Student: The target is Suppressor of fused protein (SUFU) from Cellulomonadaceae, possibly a single domain of it, and the binder is an 82-residue minibinder.

Target sequence: MTAPTPHDLARTILAQPPYGRPTYRALTAEDGPPAPGFMITAATPTTSDPQLVAAVPGIRWLVAFMNYTARDISGLTGDLTGSEVAVLPGAVFGAVGSFRPEGAPFDVLVAAEMVREPMPDPVWPADNAGMERMVLEALFAPSLPSTEDPAKYTGPFAWETPQG

Starting binder: GPKYYSPHEYDLGPIAVMMYIPDDEDDNEDAPAKVFVFGDEEKGLTVTKRQAKKLNRKLKKALADGDTEKAQKIVRDFVAAN

Modelled complex:
């Protein structure tokens, strides 16, 4: 078997460790923001490195996903500096808030996954202001430049509202 | 706003399943739920909460019994019916 089937890809992602940390995706003005409540409908690439996507030309929104069920697939690329985290279909997010970092051409849209039974040891705070502070601090943290191409983490993603 | 939900994810070998089952306070068993099935094809099914909860219960029981082949059949029958 030389090409993966849909189940082979899904199995590979599900075998990876859960990633209960913020991840990020850049959207341009033409992409438009997601609704305040949205469900992911296809596996969605996001990056653990907000600085990678903050520099994307034409960025209007930086979506911060506060995850419980996402999977850290950075080990699958063979890149020592890889940052890819897959957000799974069926994951539901609710808006926490938005803010504009000082001097930035974009708004940050913070969305938290709406899991009833939170995974143990999330590393992000439960309160809205704490979540926004964590994202802001990550945006300005000293970091080494990434060589990763941000294109994978840029642009619209497949979502719908969770009510039919 | 969106409702809280319980995530359910299953790796059944040739099939993987991911579900959105909403938690609602009014016990509306006819509320829409989503079942994503990854087999030879990728399918996203809109079903009732009742149907998704039943599927989830059957899968958990089959896997607790160690019977992955039964779990696969349960999913295939579910897809065929919806």
């Amino acid at each position: 078997m030389t090409a993966p089937t849909p189940h082979d890809l899904a199995r590979t992602i599900l075998a990876q460790p859960p990633y209960g940390r913020p991840t990020y995706r850049a959207l341009t003005a033409e992409d438009g923001p997601p609704a305040p409540g949205f469900m992911i409908t296809a596996a969605t690439p996001t990056t653990s490195d907000p600085q990678l996507v903050a520099a994307v030309p034409g960025i209007r929104w930086l979506v911060a996903f506060m995850n419980y069920t996402a999977r850290d697939i950075s080990g699958l690329t063979g890149d020592l500096t890889g940052s890819e985290v897959a957000v799974l279909p069926g994951a539901v997010f609710g808006a926490v808030g938005s803010f504009r970092p000082e001097g930035a051409p974009f708004d940050v849209l913070v969305a938290a996954e709406m899991v009833r039974e939170p995974m143990p040891d999330p590393v992000w705070p439960a309160d809205n202001a704490g979540m926004e502070r964590m994202v802001l601090e990550a945006l300005f943290a000293p970091s080494l430049p990434s060589t990763e191409d941000p294109a994978k983490y840029t642009g619209p993603f497949a979502w719908e509202t969770p009510q039919g | 706003g969106p409702k809280y939900y319980s995530p359910h994810e299953y790796d059944l070998g040739p099939i993987a399943v991911m579900m959105y089952i909403p938690d609602d306070e009014d016990d509306n068993e006819d509320a829409p739920a989503k079942v994503f099935v990854f087999g030879d094809e990728e399918k996203g099914l809109t079903v009732t909460k009742r149907q998704a909860k039943k599927l989830n219960r059957k899968l958990k029981k089959a896997l607790a019994d160690g019977d992955t082949e039964k779990a696969q059949k349960i999913v295939r029958d579910f897809v065929a019916a919806n």

What is the site like?

Tutor: It spans a helix carrying His7, Arg11 and Leu14, strands around Met39 and Gly90, and loops bearing Arg71, Arg116 and Glu160. The structures are computed, and every shift in binding is a prediction rather than a measurement. Each round changes the reference, meaning the best binder so far.

Student: What does glutamate 42 to isoleucine do in the binder's fourth strand?

Tutor: It is predicted to impair binding severely. Glu42 only grazes target Pro6, yet the variant cannot be placed reliably. So faint a contact doesn't explain the loss.

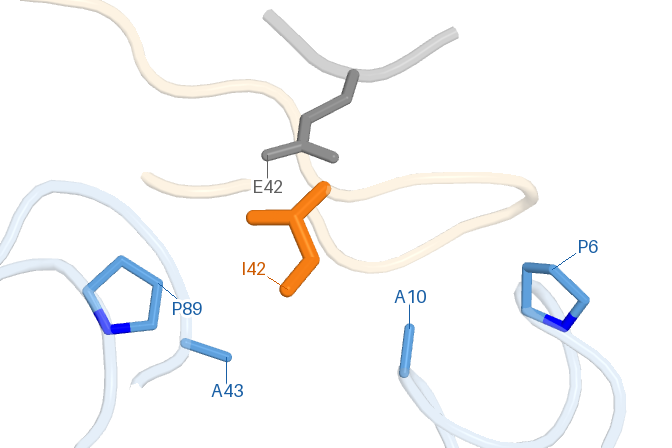
Glutamate 42 to isoleucine, with the old side chain gray, the new one orange, and target Pro6, Ala10, Ala43 and Pro89 blue. In every panel, a dashed line is a polar contact in that particular model; the discussion ignores those that don't recur across predictions.

Student: And lysine 34 to arginine with phenylalanine 36 to arginine, in the third strand?

Tutor: The pair ranks far worse. Lys34 lies against target Met39 and forms a salt bridge with Glu160, while Phe36 covers target Thr41, Pro89 and Gly90. Arginine may suit that uncharged patch poorly, but the variant's placement is uncertain and neither change is isolated.

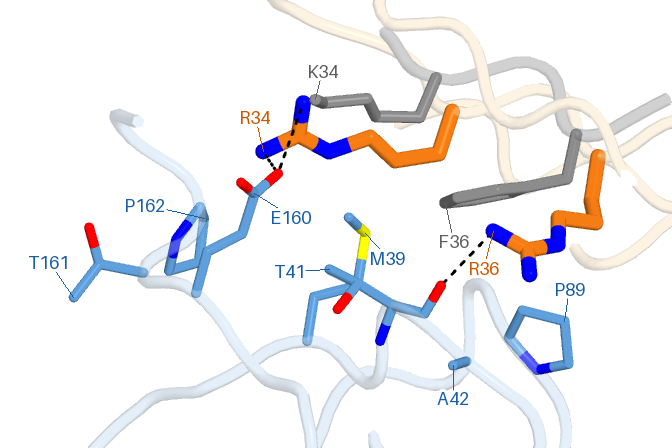
Lysine 34 and phenylalanine 36 to arginine, near target Met39, Thr41, Pro89 and Glu160.

Student: What about proline 2 to phenylalanine in the opening loop, with methionine 18 to isoleucine in the second strand?

Tutor: Predicted binding is about the same, so the reference stays. Phe2 keeps target Gly37 but loses Gly94 and Met114; Ile18 keeps target Leu14 and Pro89 but loses Leu88. Both remain nonpolar, which may be enough here.

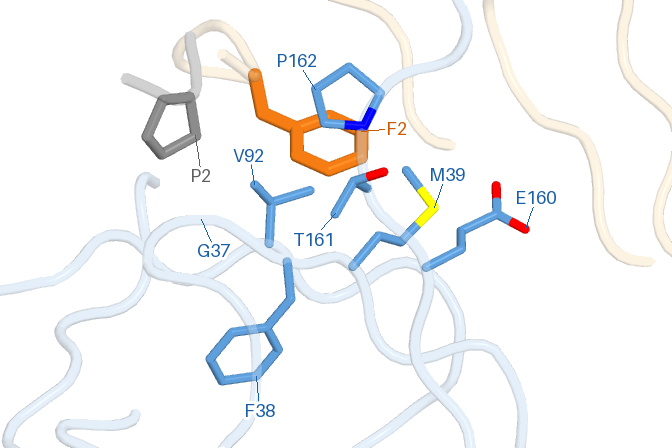
Proline 2 to phenylalanine, near target Gly37, Phe38, Met39 and Val92.

Student: How does aspartate 11 to tyrosine fare in the first strand?

Tutor: The predicted effect is strongly negative. Asp11 forms a salt bridge with target Arg11, and with tyrosine no dependable arrangement emerges. A bulky neutral ring probably cannot replace that charge pairing.

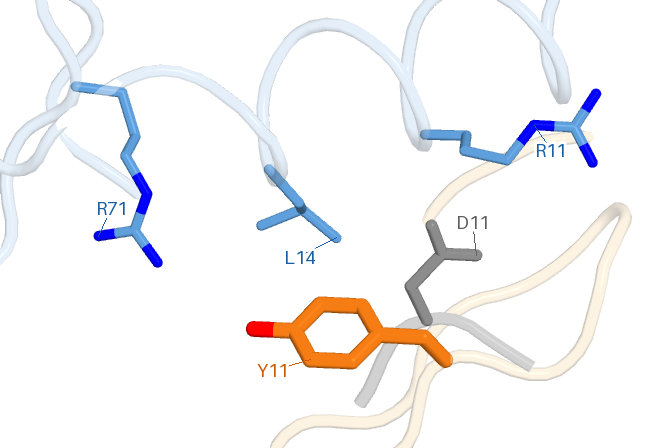
Aspartate 11 to tyrosine, near target Arg11, Leu14 and Arg71.

Student: What about lysine 34 to leucine?

Tutor: It is predicted to diminish binding sharply, and the binder's position becomes uncertain. Leucine could mimic lysine's hydrocarbon stem against target Met39, but it offers Glu160 no positive charge, a likely reason for the loss.

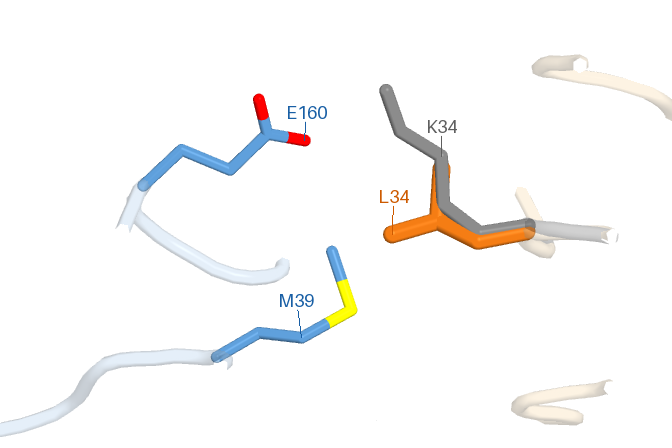
Lysine 34 to leucine, overlaid on the reference pose beside target Met39 and Glu160.

Student: And lysine 3 to phenylalanine in the opening loop, with tyrosine 5 to asparagine in the first strand?

Tutor: That ranks worse, with no trustworthy placement. Lys3 hardly reaches the target, whereas Tyr5 nestles among target Ala91, Val92 and Val115, hydrogen-bonds to Glu113, and pairs its backbone with Met114 and Arg116. Losing the ring could matter, though either change may contribute.

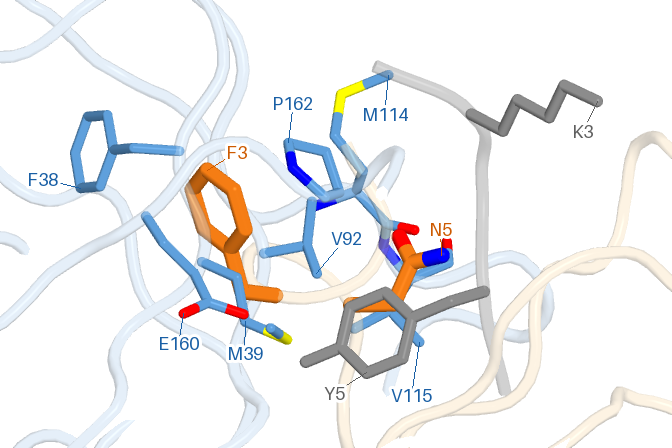
Lysine 3 to phenylalanine and tyrosine 5 to asparagine, overlaid on the reference pose near target Val92, Met114 and Val115.

Student: What happens with tyrosine 20 to asparagine, in the second strand?

Tutor: This is predicted to improve binding and becomes the reference. Tyr20 rests against target Met39, Val92 and Pro162; Asn20 instead meets Gly90 and hydrogen-bonds to its backbone. A small amide may suit that exposed backbone better than a large ring. Binder Asp24 also gains a salt bridge with target Arg116.

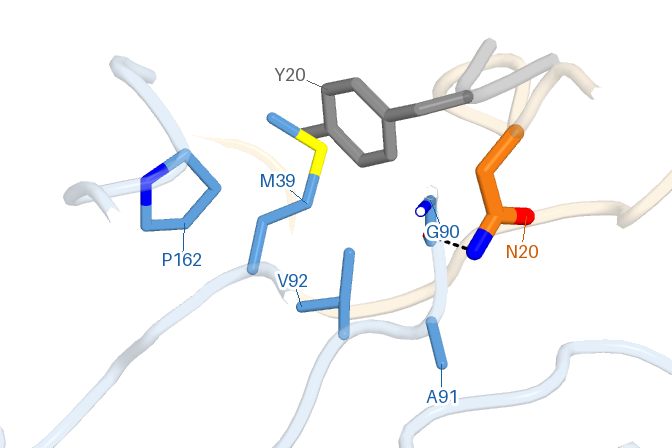
Tyrosine 20 to asparagine, near target Met39, Gly90, Val92 and Pro162.

Student: And glycine 39 to aspartate, in the loop after the third strand?

Tutor: The predicted effect is positive, and Asp39 is carried forward. It retains glycine's backbone pairing with target His7 and adds further backbone hydrogen bonding to that residue. Aspartate is less flexible than glycine, so it may steady the loop.

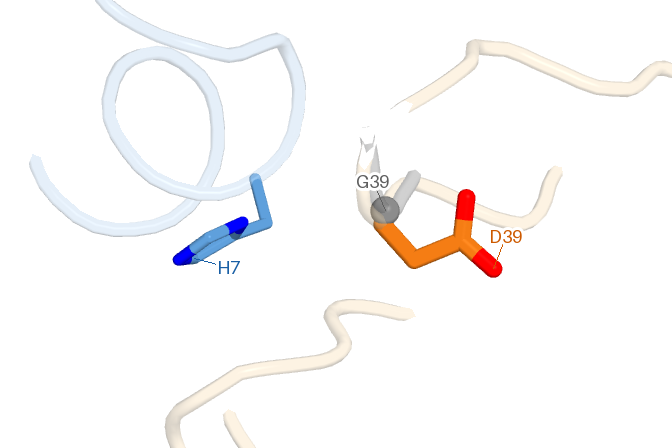
Glycine 39 to aspartate, beside target His7.

Student: What does glutamate 9 to aspartate do in the first strand?

Tutor: It is predicted to impair binding. Glu9 touches target Leu14 and Leu88 and forms a salt bridge with Arg71, while Asp9 keeps only Leu14. The charge is the same, so the shorter reach is the likely problem.

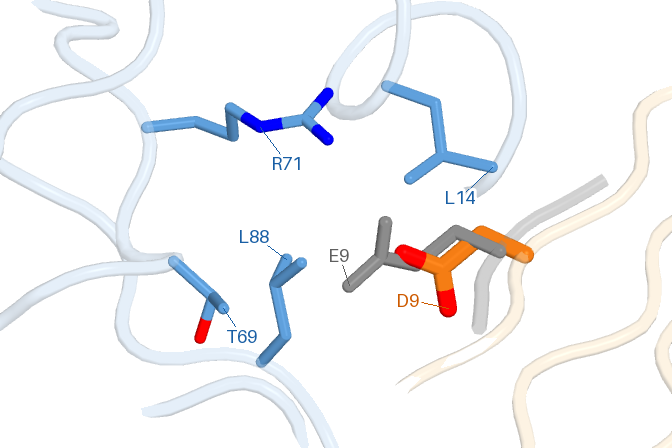
Glutamate 9 to aspartate, near target Leu14, Thr69, Arg71 and Leu88.

Student: How about tyrosine 4 to tryptophan in the opening loop, together with lysine 34 to leucine?

Tutor: Together they rank far worse. Trp4 preserves the contacts with target Met114, Val115 and Arg116. Leu34 stays against target Met39, but the Glu160 salt bridge disappears. That fits the earlier round with leucine alone, although tryptophan's own effect is unknown.

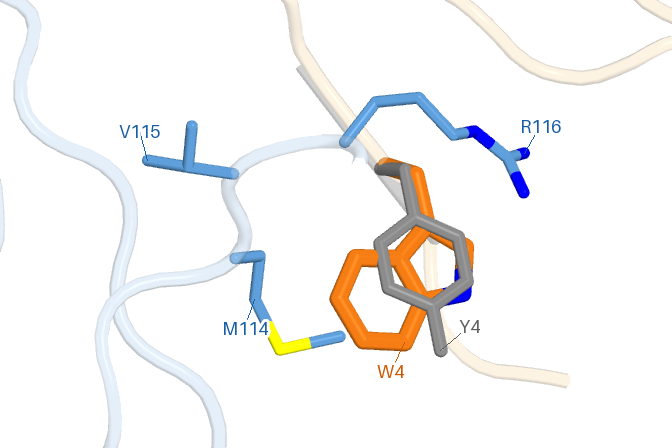
Tyrosine 4 to tryptophan, near target Met114, Val115 and Arg116.

Student: What does glutamate 42 to isoleucine do on the current reference?

Tutor: Again the predicted effect is strongly negative. Glu42 skims target Pro6, Thr41 and Ala42, while Ile42 settles against Pro6. These contacts leave the penalty unexplained.

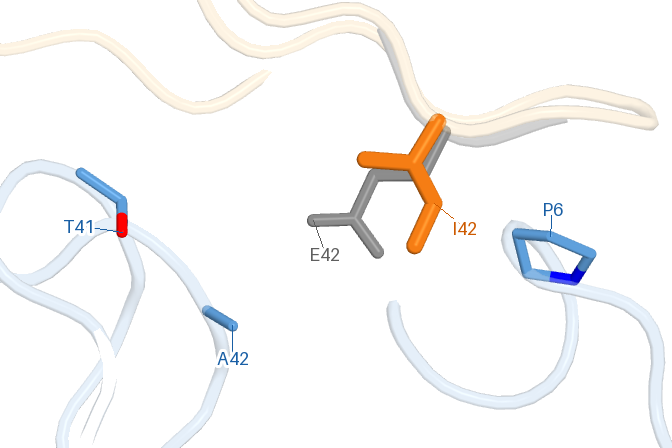
Glutamate 42 to isoleucine, near target Pro6, Thr41 and Ala42.

Student: And phenylalanine 36 to valine?

Tutor: It is predicted to diminish binding greatly. Here the ring spreads across target Met39, Thr41, Pro89 and Gly90, and the valine variant has no convincing fit. With arginine, size and charge were confounded with another change; valine suggests that being nonpolar is not enough without a broad surface.

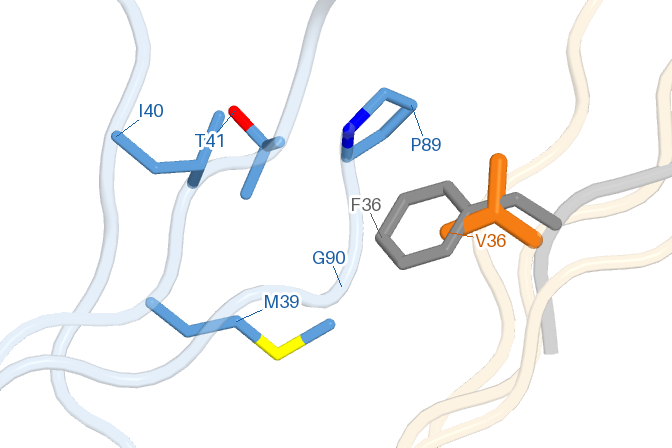
Phenylalanine 36 to valine, near target Met39, Thr41, Pro89 and Gly90.

Student: What about aspartate 39 to glutamate?

Tutor: That ranks far worse. The backbone hydrogen bonds to target His7 vanish, leaving a glancing touch, and binder Tyr4 and Tyr5 lose some of their distant contacts. Since glycine also supports the backbone pairing, loop geometry probably matters more than negative charge.

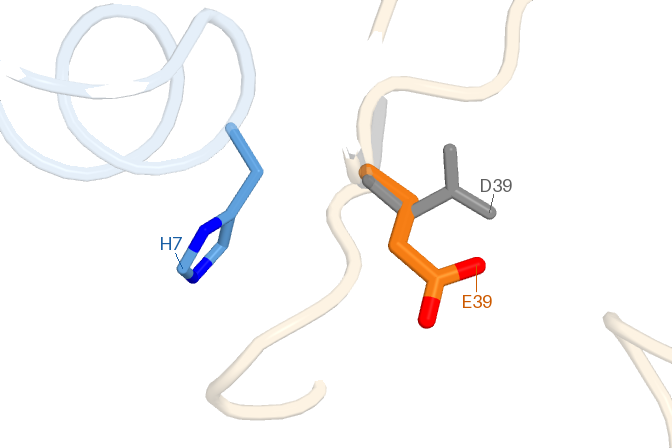
Aspartate 39 to glutamate, beside target His7.

Student: And tyrosine 4 to leucine?

Tutor: The predicted effect is roughly neutral, so Tyr4 stays. Leucine loses target Val115 but still meets Met114 and Arg116, suggesting that this position can do without a ring.

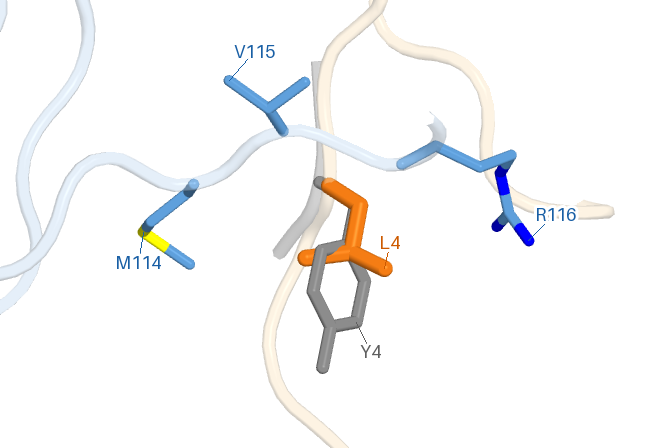
Tyrosine 4 to leucine, near target Met114, Val115 and Arg116.

Student: What happens with glutamate 9 to tyrosine plus proline 14 to aspartate, in the loop after the first strand?

Tutor: The pair is predicted to boost binding, and both enter the reference. Tyr9 gives up the salt bridge with target Arg71, keeps Leu14 and Leu88, and adds packing and a hydrogen bond with Thr69. Asp14 loses proline's backbone hydrogen bond to target His7, while binder Gly13 gains one. Tyrosine's ring and hydroxyl plausibly suit this partly greasy, partly polar patch, but the credit cannot be divided.

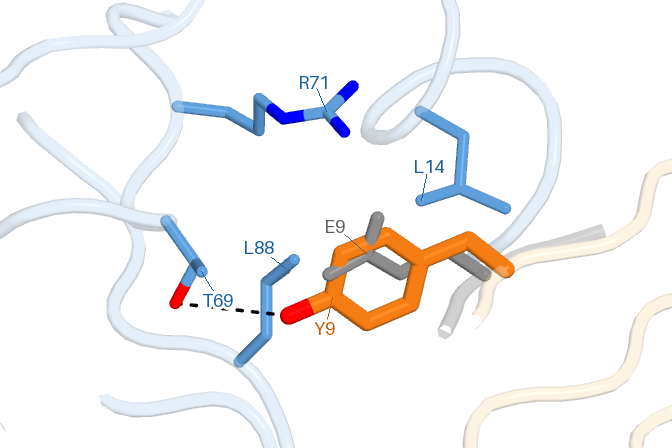
Glutamate 9 to tyrosine, near target Leu14, Thr69, Arg71 and Leu88.

Student: How does phenylalanine 38 to leucine fare in the third strand?

Tutor: It is predicted to impair binding. Phe38 spans target Pro6, Ala10 and Pro89, but leucine reaches only Pro6, apparently too small to link helix and loop. Elsewhere, binder Asp23 comes near target Glu117, a possible repulsion.

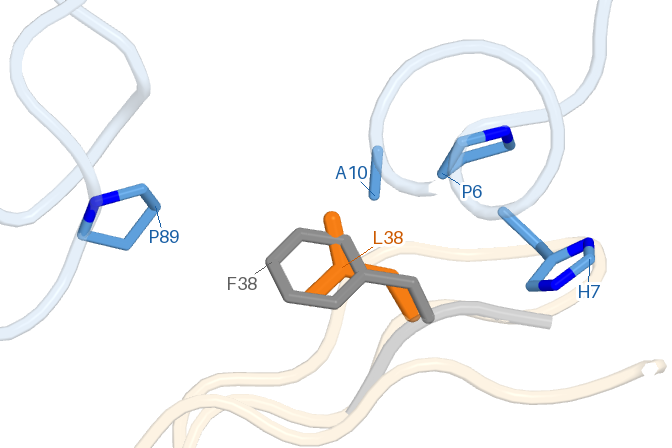
Phenylalanine 38 to leucine, near target Pro6, His7, Ala10 and Pro89.

Student: And tyrosine 5 to phenylalanine?

Tutor: It ranks worse. Both residues touch target Val92 and pair their backbones with Met114 and Arg116. The hydroxyl seems to help, but the contacts don't reveal how.

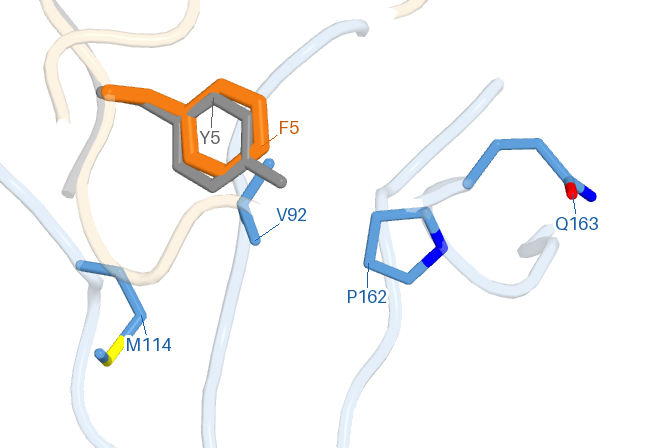
Tyrosine 5 to phenylalanine, near target Val92, Met114, Pro162 and Gln163.

Student: Which design is best overall?

Tutor: The one combining tyrosine 20 to asparagine, glycine 39 to aspartate, glutamate 9 to tyrosine and proline 14 to aspartate. It ranks far better than the start, and its interface is predicted with confidence.

Final binder: GPKYYSPHYYDLGDIAVMMNIPDDEDDNEDAPAKVFVFDDEEKGLTVTKRQAKKLNRKLKKALADGDTEKAQKIVRDFVAAN

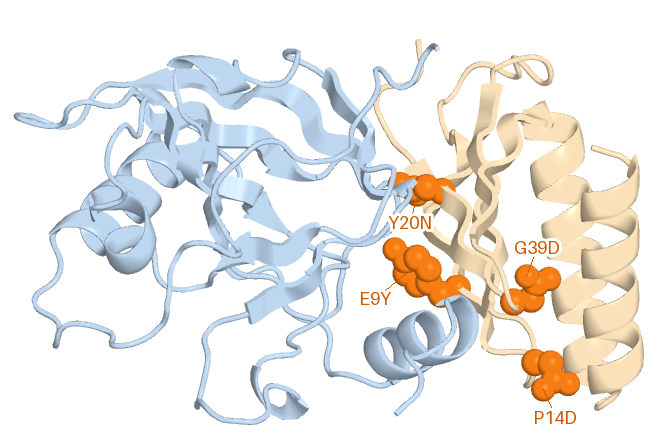
The whole final complex, with the target pale blue, the binder pale orange, and side chains that differ from the start as orange spheres.

Student: So what does this target want from a binder?

Tutor: The predictions favor complementary charges, with binder Asp11 facing target Arg11 and binder Lys34 facing target Glu160. They favor broad rings at binder positions 36 and 38, around target Pro89, and tyrosine at 5, where the backbones pair. Position 20 does better with a small amide that bonds to target Gly90, and position 39 with aspartate, its backbone meeting target His7. Position 9 appears to need reach, with tyrosine favored when accompanied by Asp14.

Binder positions 2, 4 and 18 look more forgiving of nonpolar replacements. The predictions argue against removing the charges at 11 and 34, shrinking the rings at 36 and 38, dropping the hydroxyl at 5, shortening residue 9, lengthening Asp39 to glutamate, or placing isoleucine at 42.